The target is a carrier domain-containing protein from a Lachnospiraceae bacterium.

Target sequence: MEKEKIKEKLAELIKEVMPEVDEDIKFNVDIEQEYGVNSISIIKLIIAIEKAFEVDFSDYELALDNYSTFDDVVNSIANKLDDLD

Starting minibinder: SNAESELIFKKGKVSLVLTVDKNGLVLNGVLEDAKGKKYEIVMKNVAKMSEKEKEERVKELEEIFMKMEKENPEEEFQFLLSPMMYYSFKSLLQ

Co-folded model of the target and the binder:
């Protein structure tokens, strides 16, 4: 799946899970600083991603330091989808 | 013993033990900080909880985890709090 399509699908999930994030989602800014979301919201987003993209995050991928921006999340999804086949 | 298993996480002096059932649903979780203080969550029979009961438990756990996060800023604690939250919420949201 192309990263632009991943971004489109992820943006839909963000709007559902993180209502504090506005319609103009910036993928290259610090999520917590720009939008004020907390670690719990990021964990809930990860769970929604696993369901929507049918991927699994490993225990090491739950280190939230890895996800400063939504681009970090997109890259993780893209890598997981590339590993499927 | 009854098709239960444990997921064990360690980071420095901090440890997390999750007891899960045969389906991977969390039954109990204990995070022990570097000072030996234990933070415990207990999941009732999640498979038999109504959607309303699950929603109420999610809100309760959010408050518990937010307090743990604020009171324990060290990296090792935060590192293990993430899987504790993930597996707990996954049990309730799936």
């Amino acid at each position: 799946m192309e990263k632009e399509k991943i971004k489109e699908k992820l943006a839909e999930l963000i709007k559902e899970v993180m209502p504090e994030v506005d319609e103009d989602i910036k993928f290259n800014v610090d999520i917590e600083q720009e939008y004020g979301v907390n670690s719990i919201s990021i964990i809930k987003l990860i769970i929604a991603i696993e369901k929507a993209f049918e991927v699994d995050f490993s225990d090491y991928e739950l280190a939230l330091d890895n996800y400063s921006t939504f681009d970090d999340v997109v890259n993780s999804i893209a890598n997981k989808l590339d590993d499927l086949d | 013993s009854n098709a239960e298993s444990e997921l064990i996480f360690k980071k420095g002096k901090v440890s997390l033990v999750l007891t899960v059932d045969k389906n991977g649903l969390v039954l109990n979780g204990v995070l022990e900080d570097a000072k030996g203080k234990k933070y415990e969550i207990v999941m009732k029979n999640v498979a038999k909880m109504s959607e309303k009961e699950k929603e109420e438990r999610v809100k309760e756990l959010e408050e518990i985890f937010m307090k743990m996060e604020k009171e324990n800023p060290e990296e090792e604690f935060q590192f293990l709090l993430s899987p504790m939250m993930y597996y707990s919420f996954k049990s309730l949201l799936q």

Every structure and binding effect described here is calculated, with nothing measured in the lab.

Q: What do M66I, S82D and K90P do to the starting binder?

A: Computed binding drops sharply, and no reliable complex emerges. Originally, binder M66 rests on target I40, S82 hydrogen-bonds to the target's L62 backbone, and K90 forms a salt bridge with target E50. Proline removes that charge and may distort the helix, though any of the mutations could be responsible.

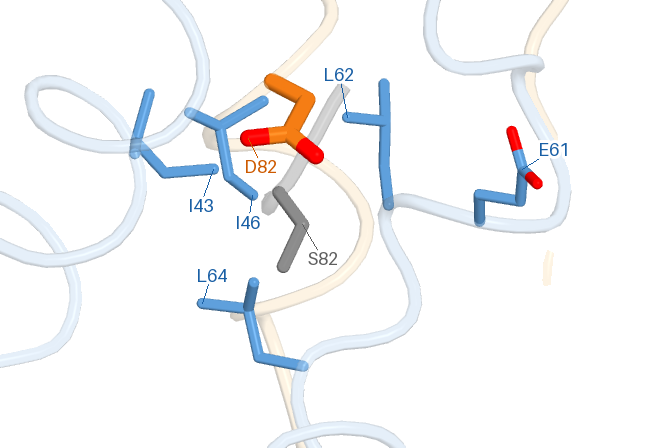
S82D, overlaid on the earlier pose near I43, L62 and L64, with the old side chain gray, the new one orange and target residues blue. Each close-up shows one of several predicted models, with close polar atoms joined by dashes; the text counts only contacts that most of the models share.

Q: How do F9L, M66F and F89Y fare?

A: They score below the starting design. Binder L9 still meets target D59, F66 still meets I40, and Y89 extends from I40 to I43 and K44. Little appears lost, so the contacts leave the decline unexplained.

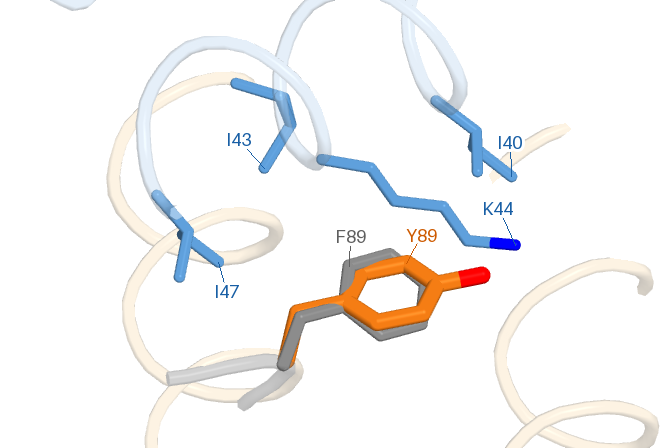
F89Y beside target I40, I43 and K44.

Q: What about F9Y, E62L and M66I?

A: This variant is predicted to bind far worse and has no dependable pose. Binder E62 normally lies against target I40 and pairs with K44. Leucine cannot make that salt bridge, which may contribute.

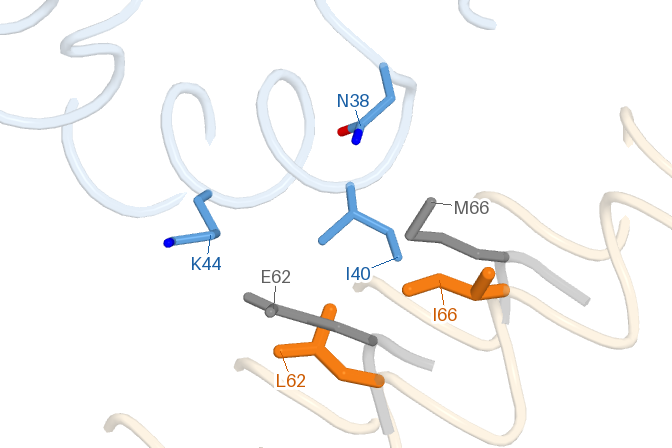
E62L and M66I near target N38, I40 and K44.

Q: What happens with A3S, M66L and S82N?

A: The modelled interaction gets much weaker, with no trustworthy placement. Binder A3 has no lasting target contact, so suspicion falls on the residues facing target I40 and L62.

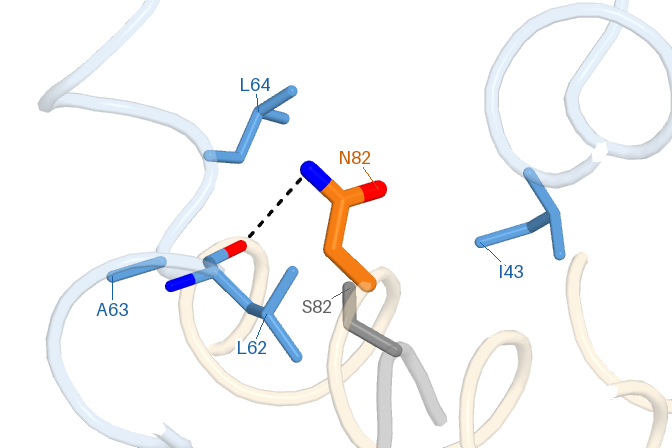
S82N near target I43, L62 and L64.

Q: And Y86P, Y87H and F89Y?

A: Computed binding falls steeply, leaving the pose uncertain. Binder Y86 covers target I43, I46, I47 and L62 and hydrogen-bonds to E50, while Y87 bonds to D59. Proline at 86 removes both ring and hydroxyl and probably strains the helix.

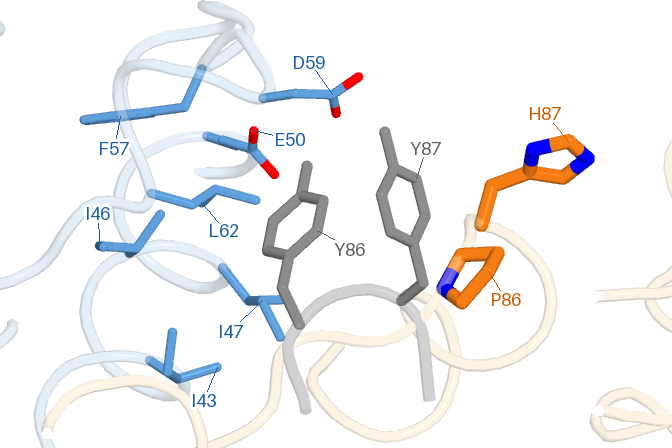
Y86P and Y87H, overlaid on the earlier pose near target I47, E50 and D59.

Q: Where do E69Q, S82N and K90L lead?

A: They score far below the starting design, without a credible complex. Glutamine alters the binder's hydrogen-bond partner for target S39, and leucine gives up the charge that pairs with E50.

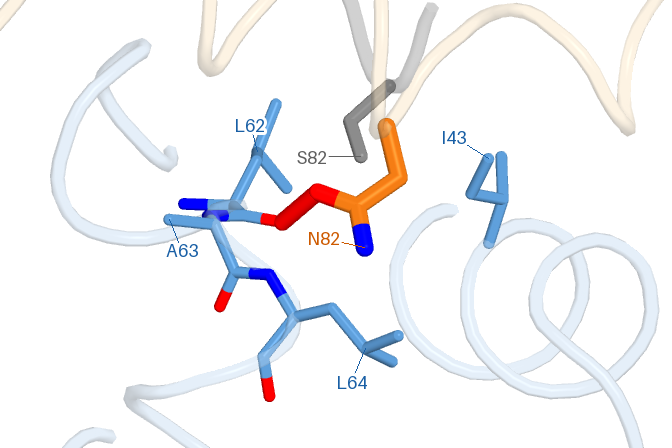
S82N alongside target L62, A63 and L64.

Q: What comes of S82N, P83I and F89L?

A: This combination is predicted to bind better and becomes the working design. Binder N82 keeps the hydrogen bond to the target's L62 backbone and adds packing against I43 and L64. I83 and L89 only graze the target, though replacing proline may steady the helix. S82N also appears in two unsuccessful rounds, so credit belongs to the set.

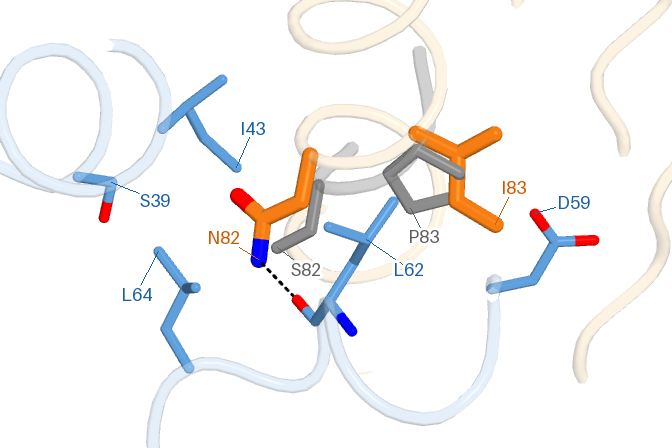
S82N and P83I near target I43, D59, L62 and L64.

Q: What follows from adding E69Q, F79P and L93P?

A: The modelled interaction weakens greatly. Binder Q69 lets go of target S39, although Q78 picks it up. Position 79 loses target L62, and 93 loses I47. Both prolines enter a helix, so backbone strain may compound the lost packing.

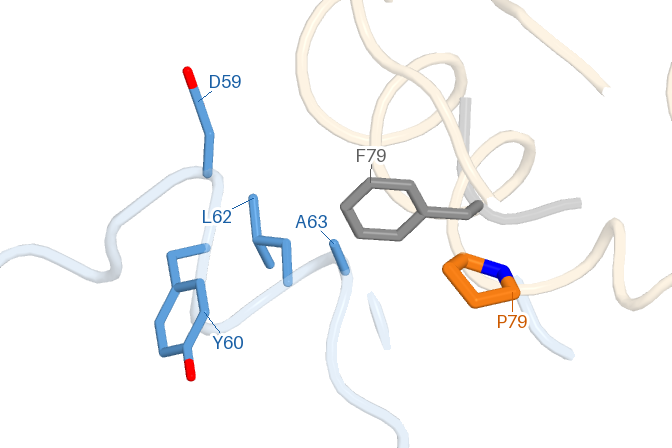
F79P beside target D59, Y60, L62 and A63.

Q: How about K10R, K11E and V20F?

A: Computed binding goes up, and all three mutations join the working design. These binder strand positions make no steady target contact before or after. An effect on the binder's own fold is possible, but the contacts offer no explanation.

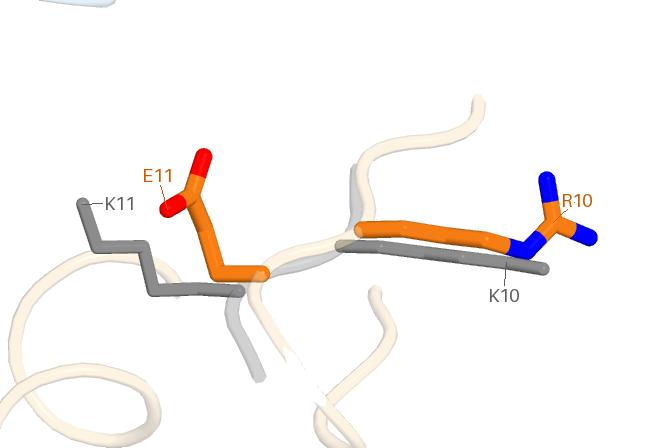
K11E and K10R, with no target residue close enough to draw.

Q: What do F65Q, N82W and M85I bring?

A: The result scores far below the working design. Binder W82 spreads over target S39, I42, I43, L62 and L64, but M66 and I85 lose I40, and E69 loses S39. The large ring may gain its contacts by displacing its neighbours.

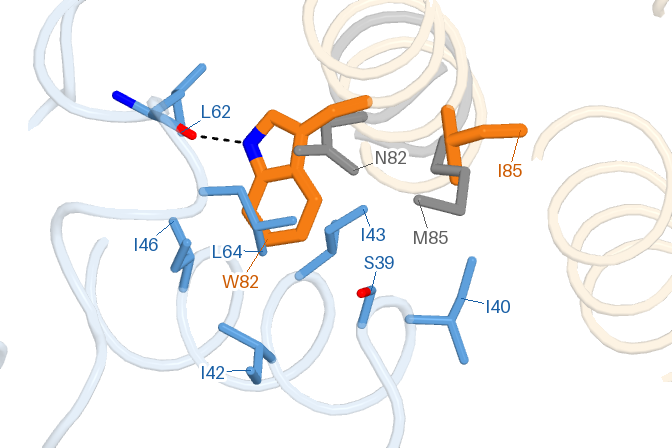
N82W and M85I near target I40, I43 and L64.

Q: How does the binder respond to F65L, M66Y and M85F?

A: It is predicted to bind worse. Binder L65 holds on to target I40, but Y66 and F85 leave it, and F85 only brushes I43. Flexible methionines may fit these isoleucines better than rigid rings do.

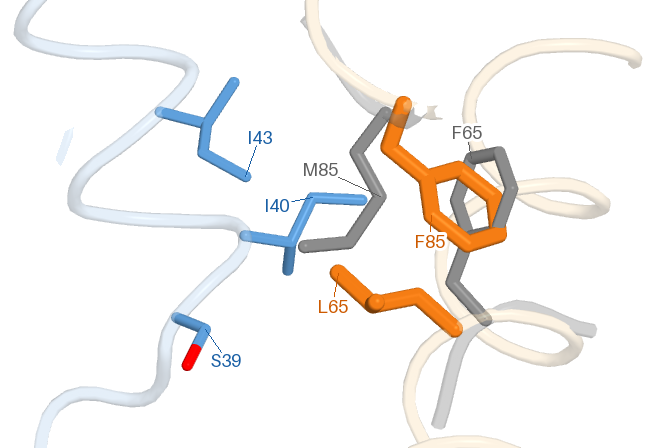
M85F and F65L beside target S39, I40 and I43.

Q: What is the effect of F9M, E69D and L89A?

A: Computed binding plunges, and no convincing pose remains. Aspartate shortens the binder's reach toward target S39, while alanine trims a side chain lying lightly over I40, I43, K44 and I47. Their separate effects are unknown.

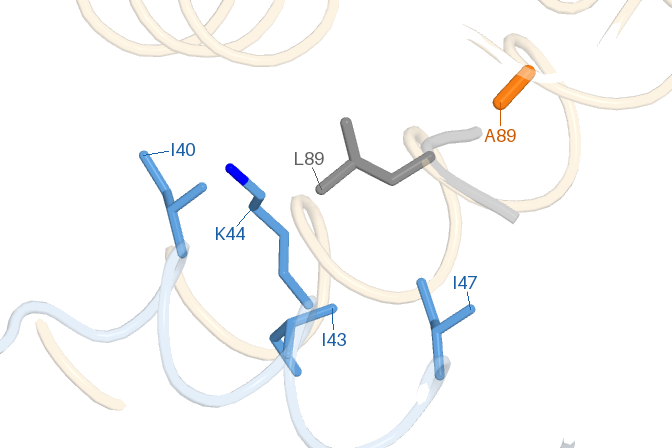
L89A, overlaid on the earlier pose near target I40, I43 and I47.

Q: What about K52E, E69K and F79Q?

A: The modelled interaction gets weaker. Binder position 52 stays off the interface, and K69 still bonds to target S39. F79, however, covers target D59, Y60, L62 and A63 in the working design, whereas glutamine keeps only A63, a plausible cost.

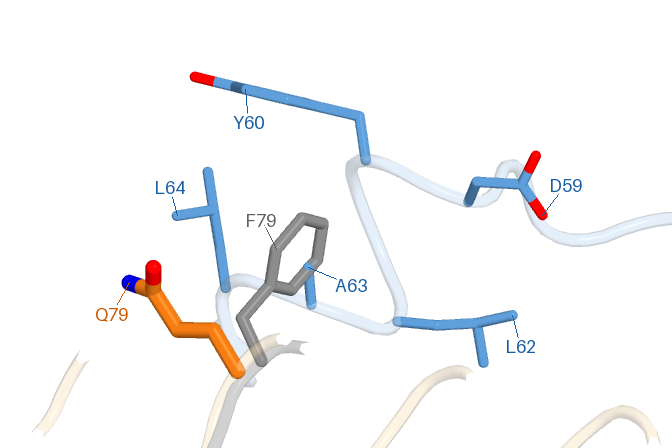
F79Q near target D59, Y60, L62 and A63.

Q: How do F65Y, E69K and N82S compare?

A: They score about level with the working design, which stays unchanged. Binder Y65 keeps target I40 and adds a hydrogen bond to S39, which K69 also holds. S82 touches L64 but loses the L62 backbone bond, so gains and losses may cancel.

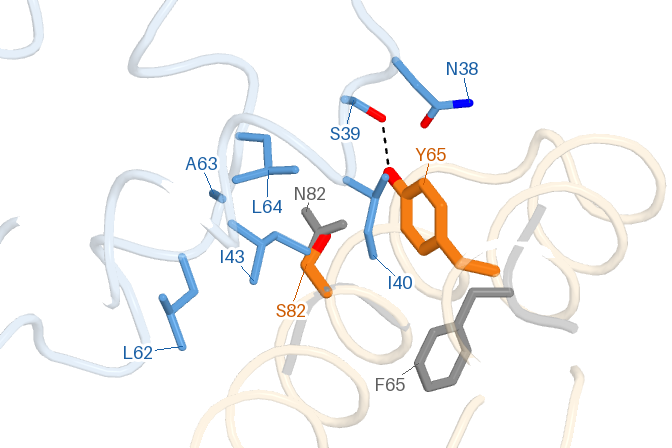
N82S and F65Y near target S39, I40, L62 and L64.

Q: And E55K, N82S and L89F?

A: Computed binding is essentially unchanged, and the mutations are not kept. Binder K55 makes no steady contact, S82 rests on target L62 without the hydrogen bond, and F89 meets I40. Two of round seven's mutations are undone here, so neither seems indispensable in this background.

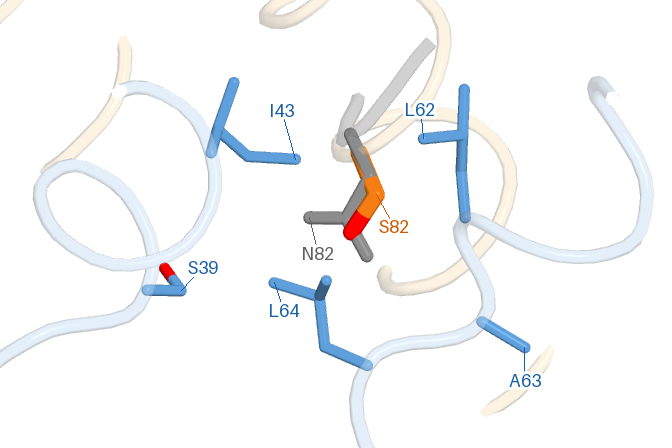
N82S beside target I43, L62 and L64.

Q: What happens with F65W, F79Q and N82F?

A: The variant is predicted to bind much worse. Binder Q79 bonds to the target backbone at L62 and L64, and F82 packs broadly, including against I43 and I46. Yet W65, M66 and M85 all lose target I40. As with W82, a ring here accompanies a poorer hold on that isoleucine.

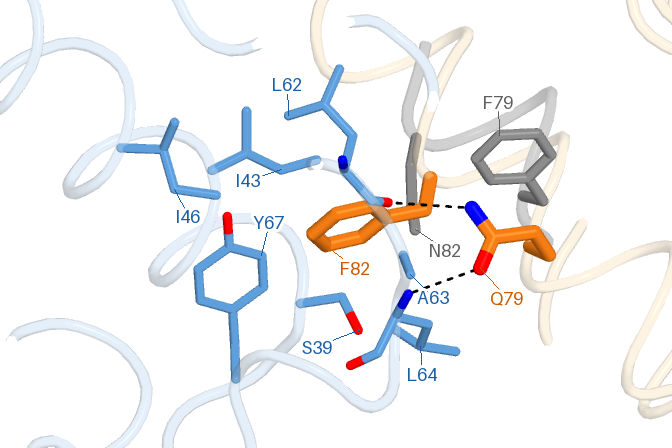
N82F and F79Q near target I43, I46, L62 and L64.

Q: Where do L89V, K90R and L93R leave things?

A: They score below the working design. Binder V89 settles on target I47, but R90 loses the E50 salt bridge despite keeping its charge. R93 trades I47 packing for a backbone hydrogen bond to target K51 and sits near K44, where like charges probably repel.

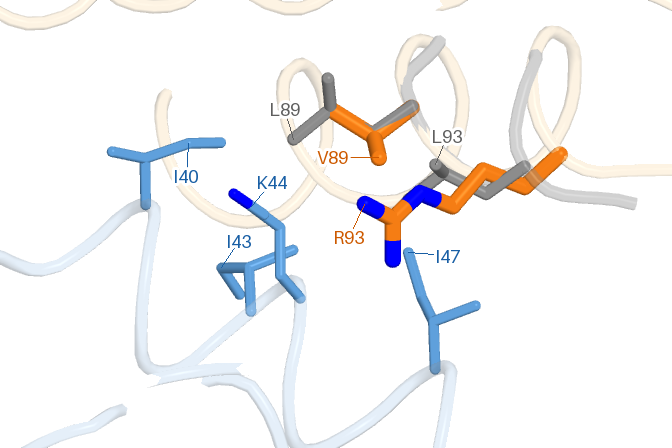
L89V and L93R near target K44 and I47.

Q: What do E69K, F79K and M85T do?

A: Computed binding goes down. Binder K69 keeps target S39 and T85 keeps I40 and I43, but K79 retains only A63, and F65 slips off I40. Losing the ring at 79 is again a likely contributor.

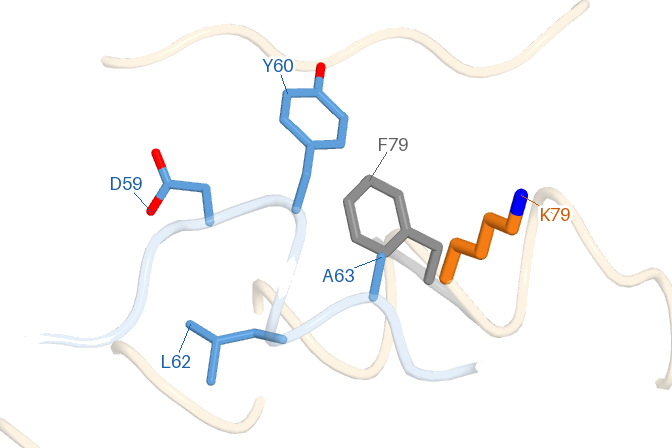
F79K beside target D59, Y60, L62 and A63.

The best design overall comes from round nine and carries K10R, K11E, V20F, S82N, P83I and F89L. It is predicted to bind far better than the start, with a confidently modelled interface.

Final sequence: SNAESELIFREGKVSLVLTFDKNGLVLNGVLEDAKGKKYEIVMKNVAKMSEKEKEERVKELEEIFMKMEKENPEEEFQFLLNIMMYYSLKSLLQ

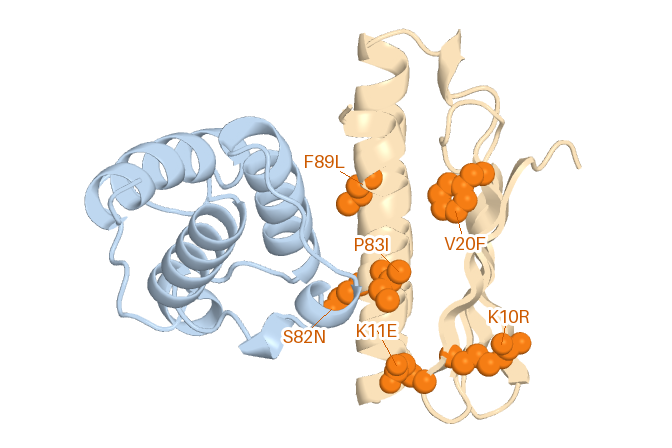
The final complex, with the target pale blue, the binder pale orange and side chains changed from the start as orange spheres.

So what does this target want? Mutations always come in groups, so single-position lessons are inferences. The predictions favor nonpolar cover for the target's isoleucines: binder F65, M66 and M85 on I40, M85 also on I43, and Y86 and L93 on I47. They also favor phenylalanine at binder 79, across target D59, Y60, L62 and A63, and a compact polar residue, asparagine or serine, at 82. Leucine or phenylalanine can serve at 89.

Around that core, the favored binder pairs E62 with target K44, K90 and Y86 with E50, and Y87 with D59. Target S39 accepts a long polar partner from binder 69, either glutamate or lysine.

The predictions argue against new prolines in the binding helix, large rings at binder 82, replacing M66 or F79, and positive charge beside target K44. Extra contacts elsewhere do not appear to repay a loosened hold on target I40.